Student: How does a small protein hold on to a surface where arginines and histidines crowd around a greasy patch, with aspartates close by? One side chain can't satisfy all of that. The target is the DNA polymerase ligase N-terminal domain-containing protein from Dactylosporangium, possibly one domain of it, and the binder is a 74-residue minibinder.
Target sequence: MDDQGRATFVLHEHAKPRHHFDLRLEEDGVLRSWAVPRGLPDDPRHNRLAVAVPDHDLEHLTYTDADKSIADIGWWQEVDRNDKRIVFTLHGRGAPRTYALIRTDSDWLLHLMKA
Starting binder sequence: MKFEDLSEEDQEIVRKVEKNMRVVIEVSREDNREQIEEFVDDYFEVEVGDSTSPEVIEAKQEAVRLIDELLKSQ

Tutor: Split the site into zones. The target's L49, I102 and L109 offer greasy surface on strands. R18, R38, R45 and R48 bring positive charge, with H46 and N47 among them, while the loop holding T104, D105 and D107 is polar and partly acidic. In the starting model, binder helix 1 lies along the T104 loop and the greasy strands. Helix 2 sets F39 on target L49 and L109, and points D41, D42 and E45 at target arginines. Both the structures and the outcomes we discuss are computed, and no experiment has checked them.

Student: Start with N32->W, in the loop between helices 1 and 2. What does that mutation do?

Tutor: Predicted binding is strongly reduced, so the starting design remains the running best. N32 only grazes target R45, and W32 finds no lasting partner on the target at all. Nearby, Q35 gives up its packing on target N47. A plausible reading is that a big, greasy ring gains nothing here because it has no surface to cover.

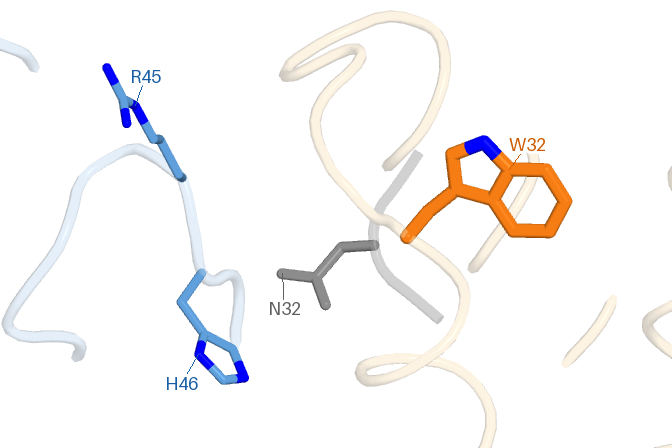
N32->W in close-up, with the old side chain gray, the new one orange, and target R45 and H46 blue. The close-ups each come from a single predicted structure, whose polar contacts are dashed; the text goes by what most predictions agree on, which may be fewer bonds.

Student: Next, D42->E in helix 2, again on the starting design. It keeps the charge and adds a little length.

Tutor: Predicted binding is reduced, and the variant is not carried forward. D42 packs on target P37 and R38 and forms a salt bridge with R38. E42 is modelled doing exactly the same, so the contacts don't explain the drop. All we can say is that the shorter acid is preferred in this comparison.

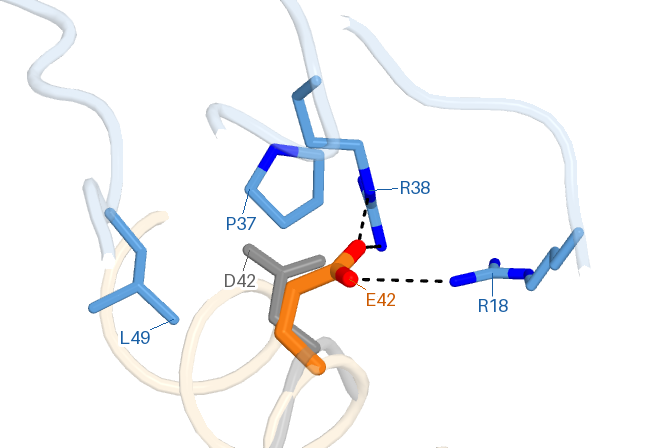
D42->E in close-up, with target R18, P37, R38 and L49.

Student: Then K19->S in helix 1, which swaps a long, charged side chain for a short, polar one.

Tutor: Predicted binding is improved, and this variant becomes the running best. K19 packs on target D105. S19 still touches D105 and adds a side-chain H-bond to its backbone. Around it, V23 now reaches target I102 and V24 reaches L109, though N20 loses its packing on L109. The likely lesson is that a small polar group suits this spot better than a long lysine, even beside an acid.

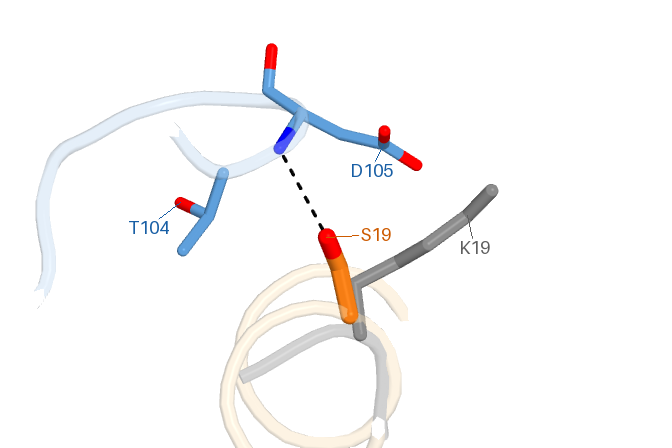
K19->S in close-up, with target T104 and D105.

Student: With S19 in place, the next variant pairs S19->D with Y43->K, one mutation on each of the two helices.

Tutor: Predicted binding is strongly reduced, and the running best stands. It has S19 bonded to the backbone of target D105, and Y43 packed on L49 and D107 with an H-bond to D107. The variant can't be placed on the target with any confidence, so its new contacts can't be read. D19 would put negative charge near D105, a possible source of repulsion, but the two mutations can't be separated.

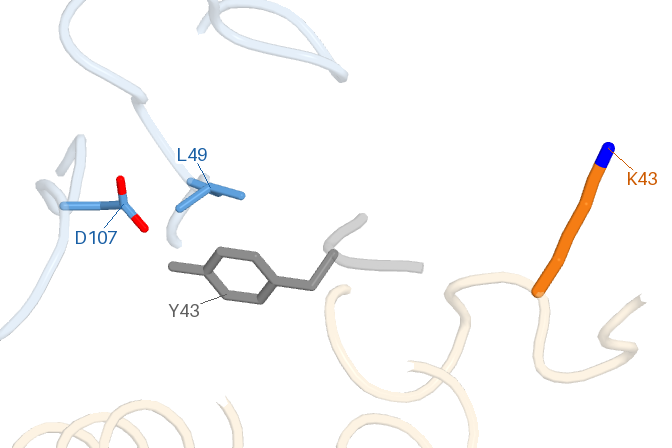
Y43->K laid onto the earlier design's pose, with target L49 and D107.

Student: What about N20->L/S51->P? The first is in helix 1, the second in a loop.

Tutor: Predicted binding is improved, and this pair becomes the running best. N20 makes an H-bond to target T104 and packs on it. L20 gives up that bond but packs on L49, T104 and L109. Residue 51 has no steady target contact either before or after. Covering more of the greasy patch may well help, but the pair was never split, so L20 can't take all the credit.

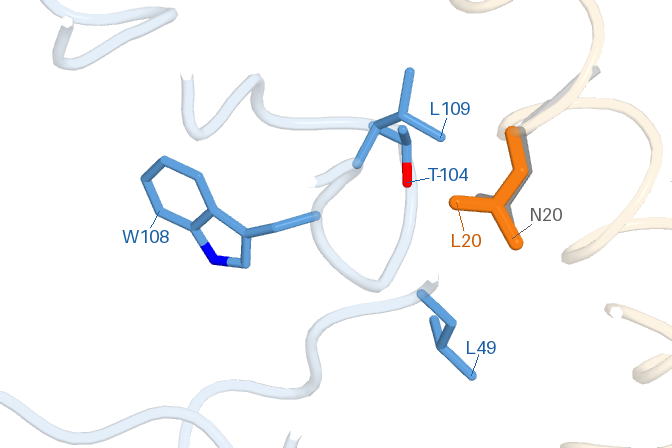
N20->L in close-up, with target L49, T104, W108 and L109.

Student: Now S19->H/N32->Q, built on that new running best.

Tutor: Predicted binding is strongly reduced, and the pair is dropped. S19 holds the backbone of target D105, and N32 just brushes R45. No dependable placement emerges for the variant, which leaves H19 and Q32 without readable contacts. The bulk of histidine may be a poor fit where a small serine sits, though Q32 could share the blame.

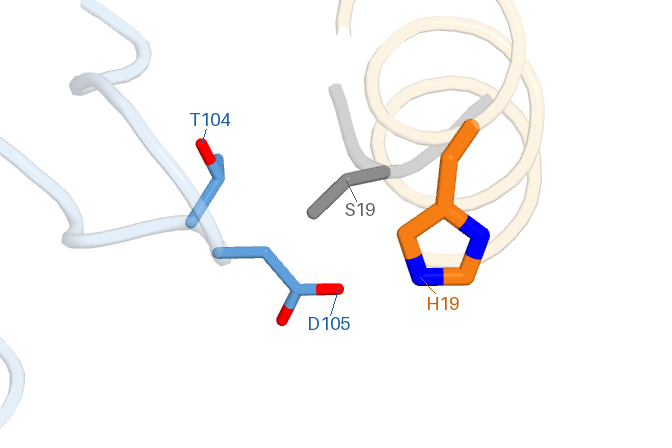
S19->H laid onto the earlier design's pose, with target T104 and D105.

Student: Turn to the middle of helix 2: F39->V. It stays greasy, only smaller.

Tutor: Predicted binding is strongly reduced, so F39 stays. In the running best its ring packs on target N47, R48, L49 and L109. V39 keeps no steady contact with any of them. Since this is a single mutation, the loss belongs to it, and the probable cause is that valine is too small to fill the space.

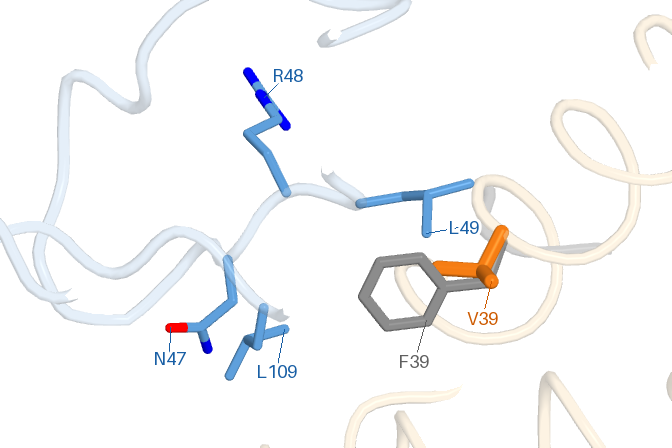
F39->V in close-up, with target N47, R48, L49 and L109.

Student: Back to the loop with N32->D. Might an acid attract target R45?

Tutor: Predicted binding is essentially unchanged, and the running best is kept. N32 and D32 both do no more than graze R45, and no salt bridge appears. Opposite charges seem to count for little when the contact is this slight.

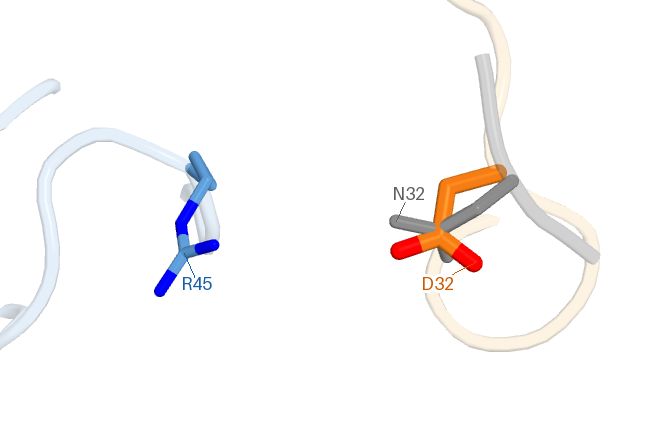
N32->D in close-up, with target R45.

Student: Next, L20->F/Y43->F, which puts a phenylalanine on each helix.

Tutor: Predicted binding is strongly reduced, and neither mutation is kept. F20 holds on to L20's contacts with target L49, T104 and L109 and even adds W108. F43 still packs on L49 but lacks Y43's H-bond to D107. That lost bond is a reasonable suspect, yet S19 also lets go of the D105 backbone, and the pair can't be untangled.

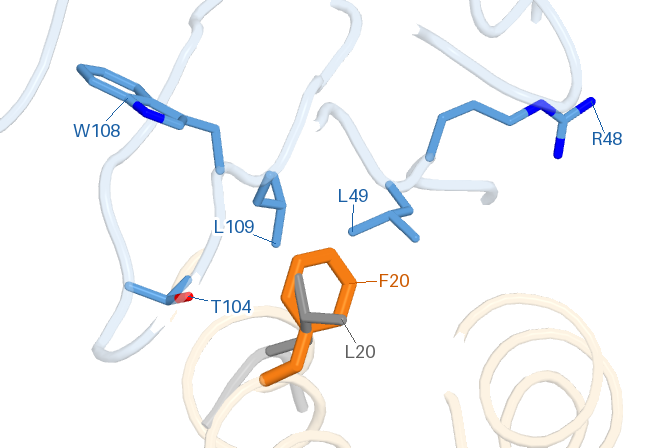
L20->F in close-up, with target R48, L49, T104, W108 and L109.

Student: And V46->L/E62->K, near the end of helix 2 and in helix 3?

Tutor: Predicted binding is about the same, so the running best doesn't change. V46 lightly touches target R18, while L46 lightly touches L49 and V51 instead. Residue 62 has no steady target contact with either side chain. One faint contact replacing another fits a flat result.

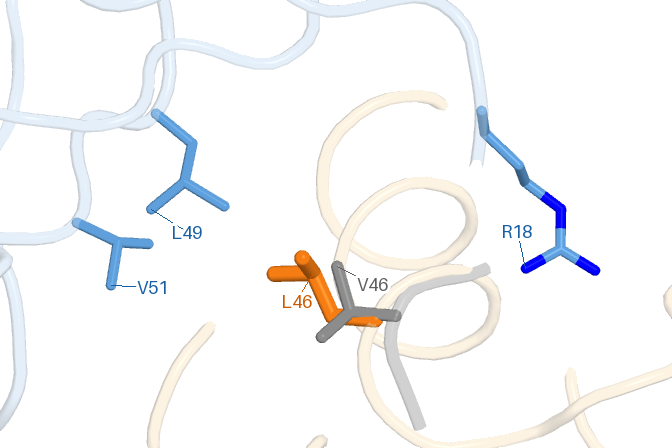
V46->L in close-up, with target R18, L49 and V51.

Student: Now L20->R/F39->L. Could an arginine use the acidic loop?

Tutor: It does, yet predicted binding is reduced and the pair is not adopted. R20 forms a salt bridge with target D107 and packs on T104, but abandons L49 and L109. L39 keeps R48 and L109 while losing N47 and L49. The new charge pair apparently doesn't make up for the greasy cover lost across the two positions.

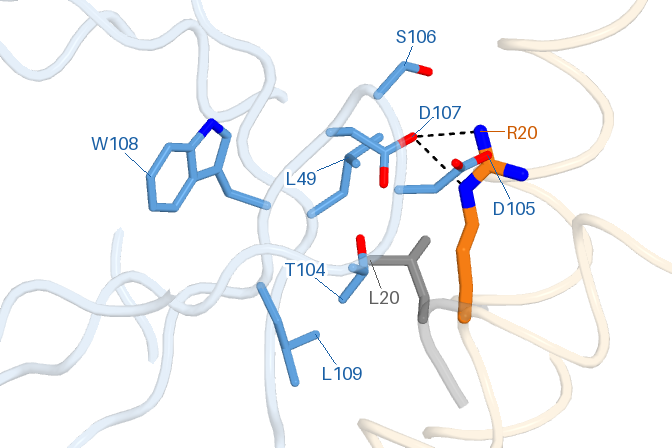
L20->R in close-up, with target L49, T104, D105, S106, D107, W108 and L109.

Student: Then a trimming pair, V24->A/D41->E, on helices 1 and 2.

Tutor: Predicted binding holds level, and the running best is retained. A24 still packs on target N47 and L109, as V24 does, and residue 41 only skims R38 as either acid. With those contacts preserved, a level result makes sense.

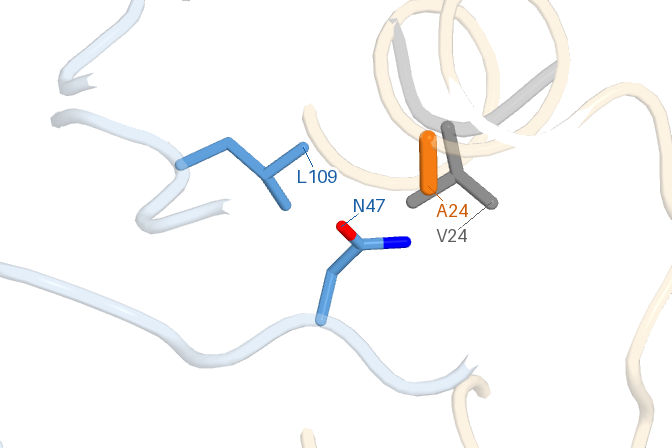
V24->A in close-up, with target N47 and L109.

Student: Back to the ring position with F39->E. There are arginines nearby, after all.

Tutor: Predicted binding is strongly reduced, and F39 remains. The variant has no trustworthy placement, so nothing shows E39 reaching target R48. F39's place against L49 and L109 is largely greasy, and a charged side chain probably pays a price for being put there.

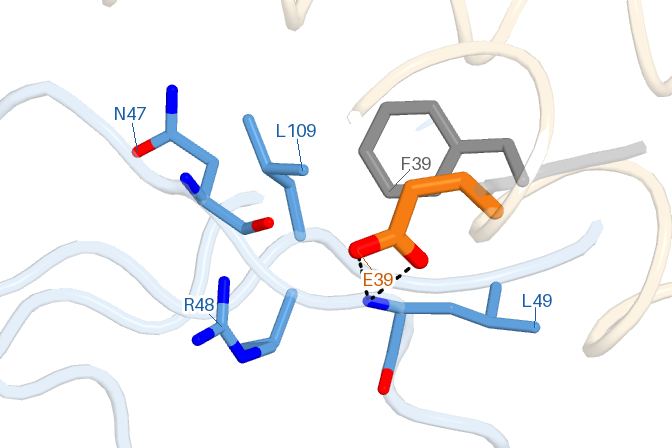
F39->E in close-up, with target N47, R48, L49 and L109.

Student: What of L20->Q/V27->Y, both in helix 1?

Tutor: Predicted binding is reduced, and the running best holds. Q20 gains H-bonds to target T104 and to the backbone of W108, but loses L20's packing on L49 and L109. Y27 keeps H111 and adds I102. The extra polar bonds seem not to repay the lost greasy contact, though Y27's share is unknown.

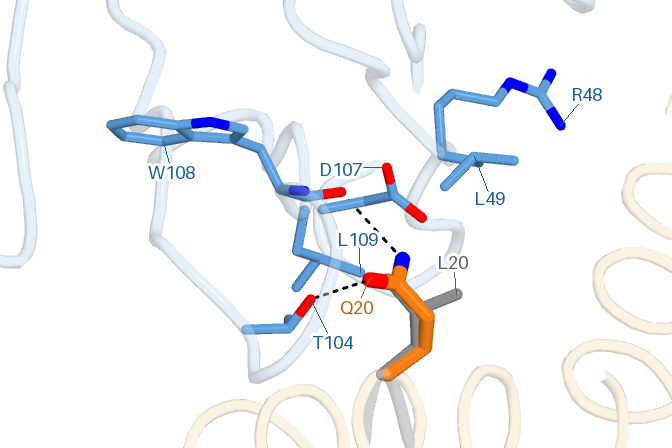
L20->Q in close-up, with target R48, L49, T104, D107, W108 and L109.

Student: F39->L returns, this time with E30->A from the loop. Does leucine fare better in this setting?

Tutor: No, predicted binding is strongly reduced, and the pair goes no further. L39 packs only on target L49, missing N47, R48 and L109. Residue 30 skims R45 both before and after. Leucine likely covers too little here, but no variant tests it alone.

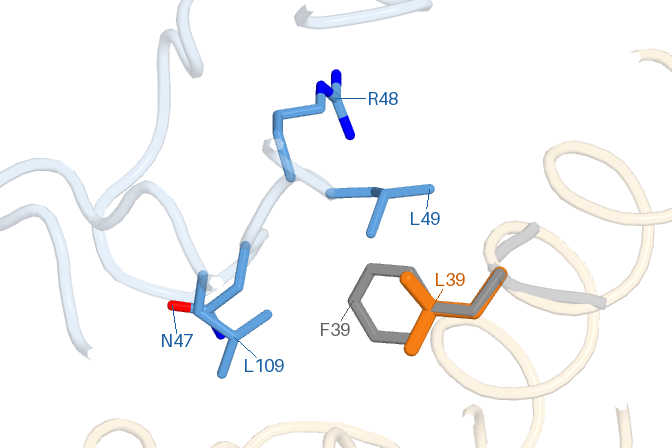
F39->L in close-up, with target N47, R48, L49 and L109.

Student: Then E38->V/Y43->K, two mutations in helix 2.

Tutor: Predicted binding is strongly reduced, and E38 and Y43 both stay. E38's side chain forms a salt bridge with target R48 and an H-bond to H46, while its backbone bonds to R38. Y43 packs on L49 and bonds to D107. The variant again lacks a reliable placement. Valine can't replace E38's charge, but K43 may matter just as much.

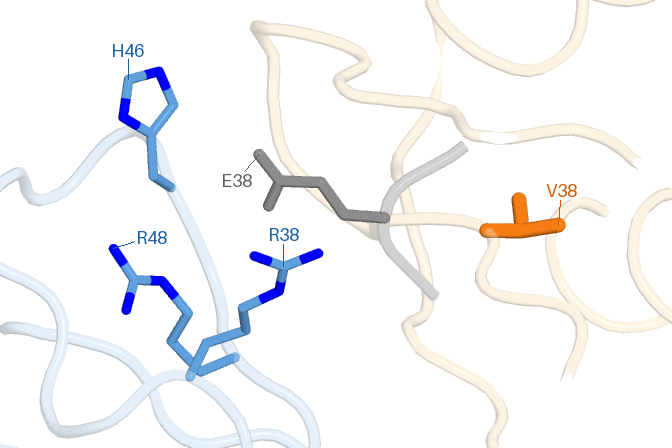
E38->V laid onto the earlier pose, with target R38, H46 and R48.

Student: One more polar choice at the ring position: F39->Q/V46->S.

Tutor: Predicted binding is strongly reduced, and the running best stays put. Q39 merely grazes target L109, where F39 packs on four residues. S46 touches R18 as faintly as V46 does. The lost ring is the likelier cause, since glutamine is a polar stand-in on a greasy surface.

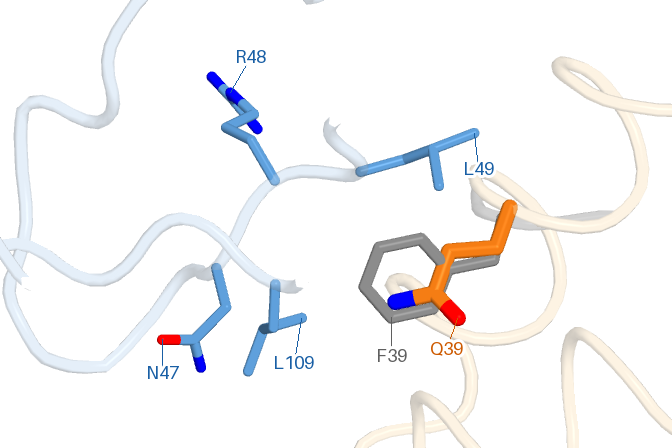
F39->Q in close-up, with target N47, R48, L49 and L109.

Student: And V46->L by itself, without the helix 3 mutation?

Tutor: Predicted binding is unchanged, and V46 is kept. L46 again trades a light touch on target R18 for light touches on L49 and V51. Alone or paired, this swap makes no clear difference.

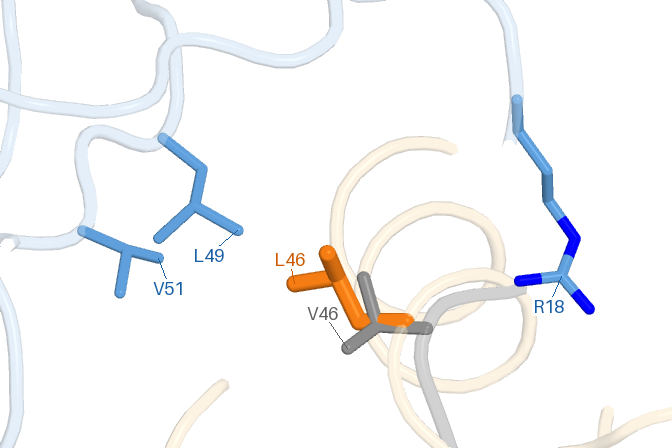
V46->L alone in close-up, with target R18, L49 and V51.

Student: So which design comes out best overall?

Tutor: The one carrying K19->S, N20->L and S51->P, with predicted binding improved over the start.
Final binder sequence: MKFEDLSEEDQEIVRKVESLMRVVIEVSREDNREQIEEFVDDYFEVEVGDPTSPEVIEAKQEAVRLIDELLKSQ

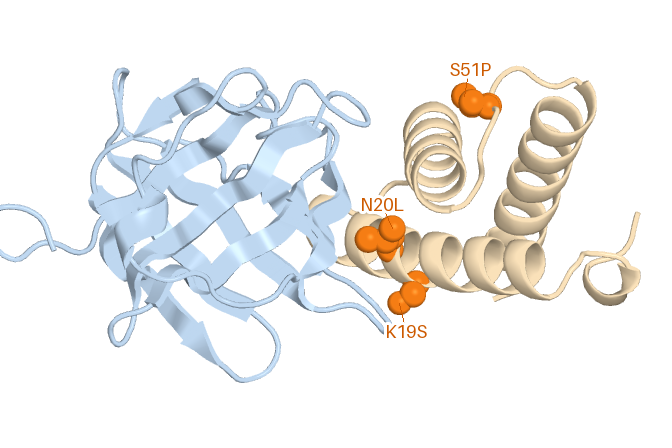
The whole final complex, with the target pale blue, the binder pale orange, and the side chains that differ from the start as orange spheres.

Student: What, then, does this target want from a binder?

Tutor: The predictions favor a large aromatic at position 39, lying over target N47, R48, L49 and L109. Valine and glutamate fail there alone, and leucine and glutamine fail in pairs. Position 20 seems to want a medium-sized greasy side chain: leucine arrived in an improved pair, while phenylalanine, arginine and glutamine all came in weaker ones. At 19, small and polar serine beats lysine beside D105, and aspartate and histidine look risky, though each was tested with a partner.

Around the greasy center, keep the acids that face arginines: D42 toward R38, where even glutamate does less well, and E38 toward R48, with less certainty. Y43 looks worth keeping for its ring on L49 and its bond to D107, but every change there came with another. Positions 24, 41 and 46 tolerate the modest swaps tried. At 32, aspartate is harmless and tryptophan is costly, so avoid bulky greasy groups with nothing to cover. Above all, avoid trading contact with L49 and L109 for an extra polar bond or charge pair.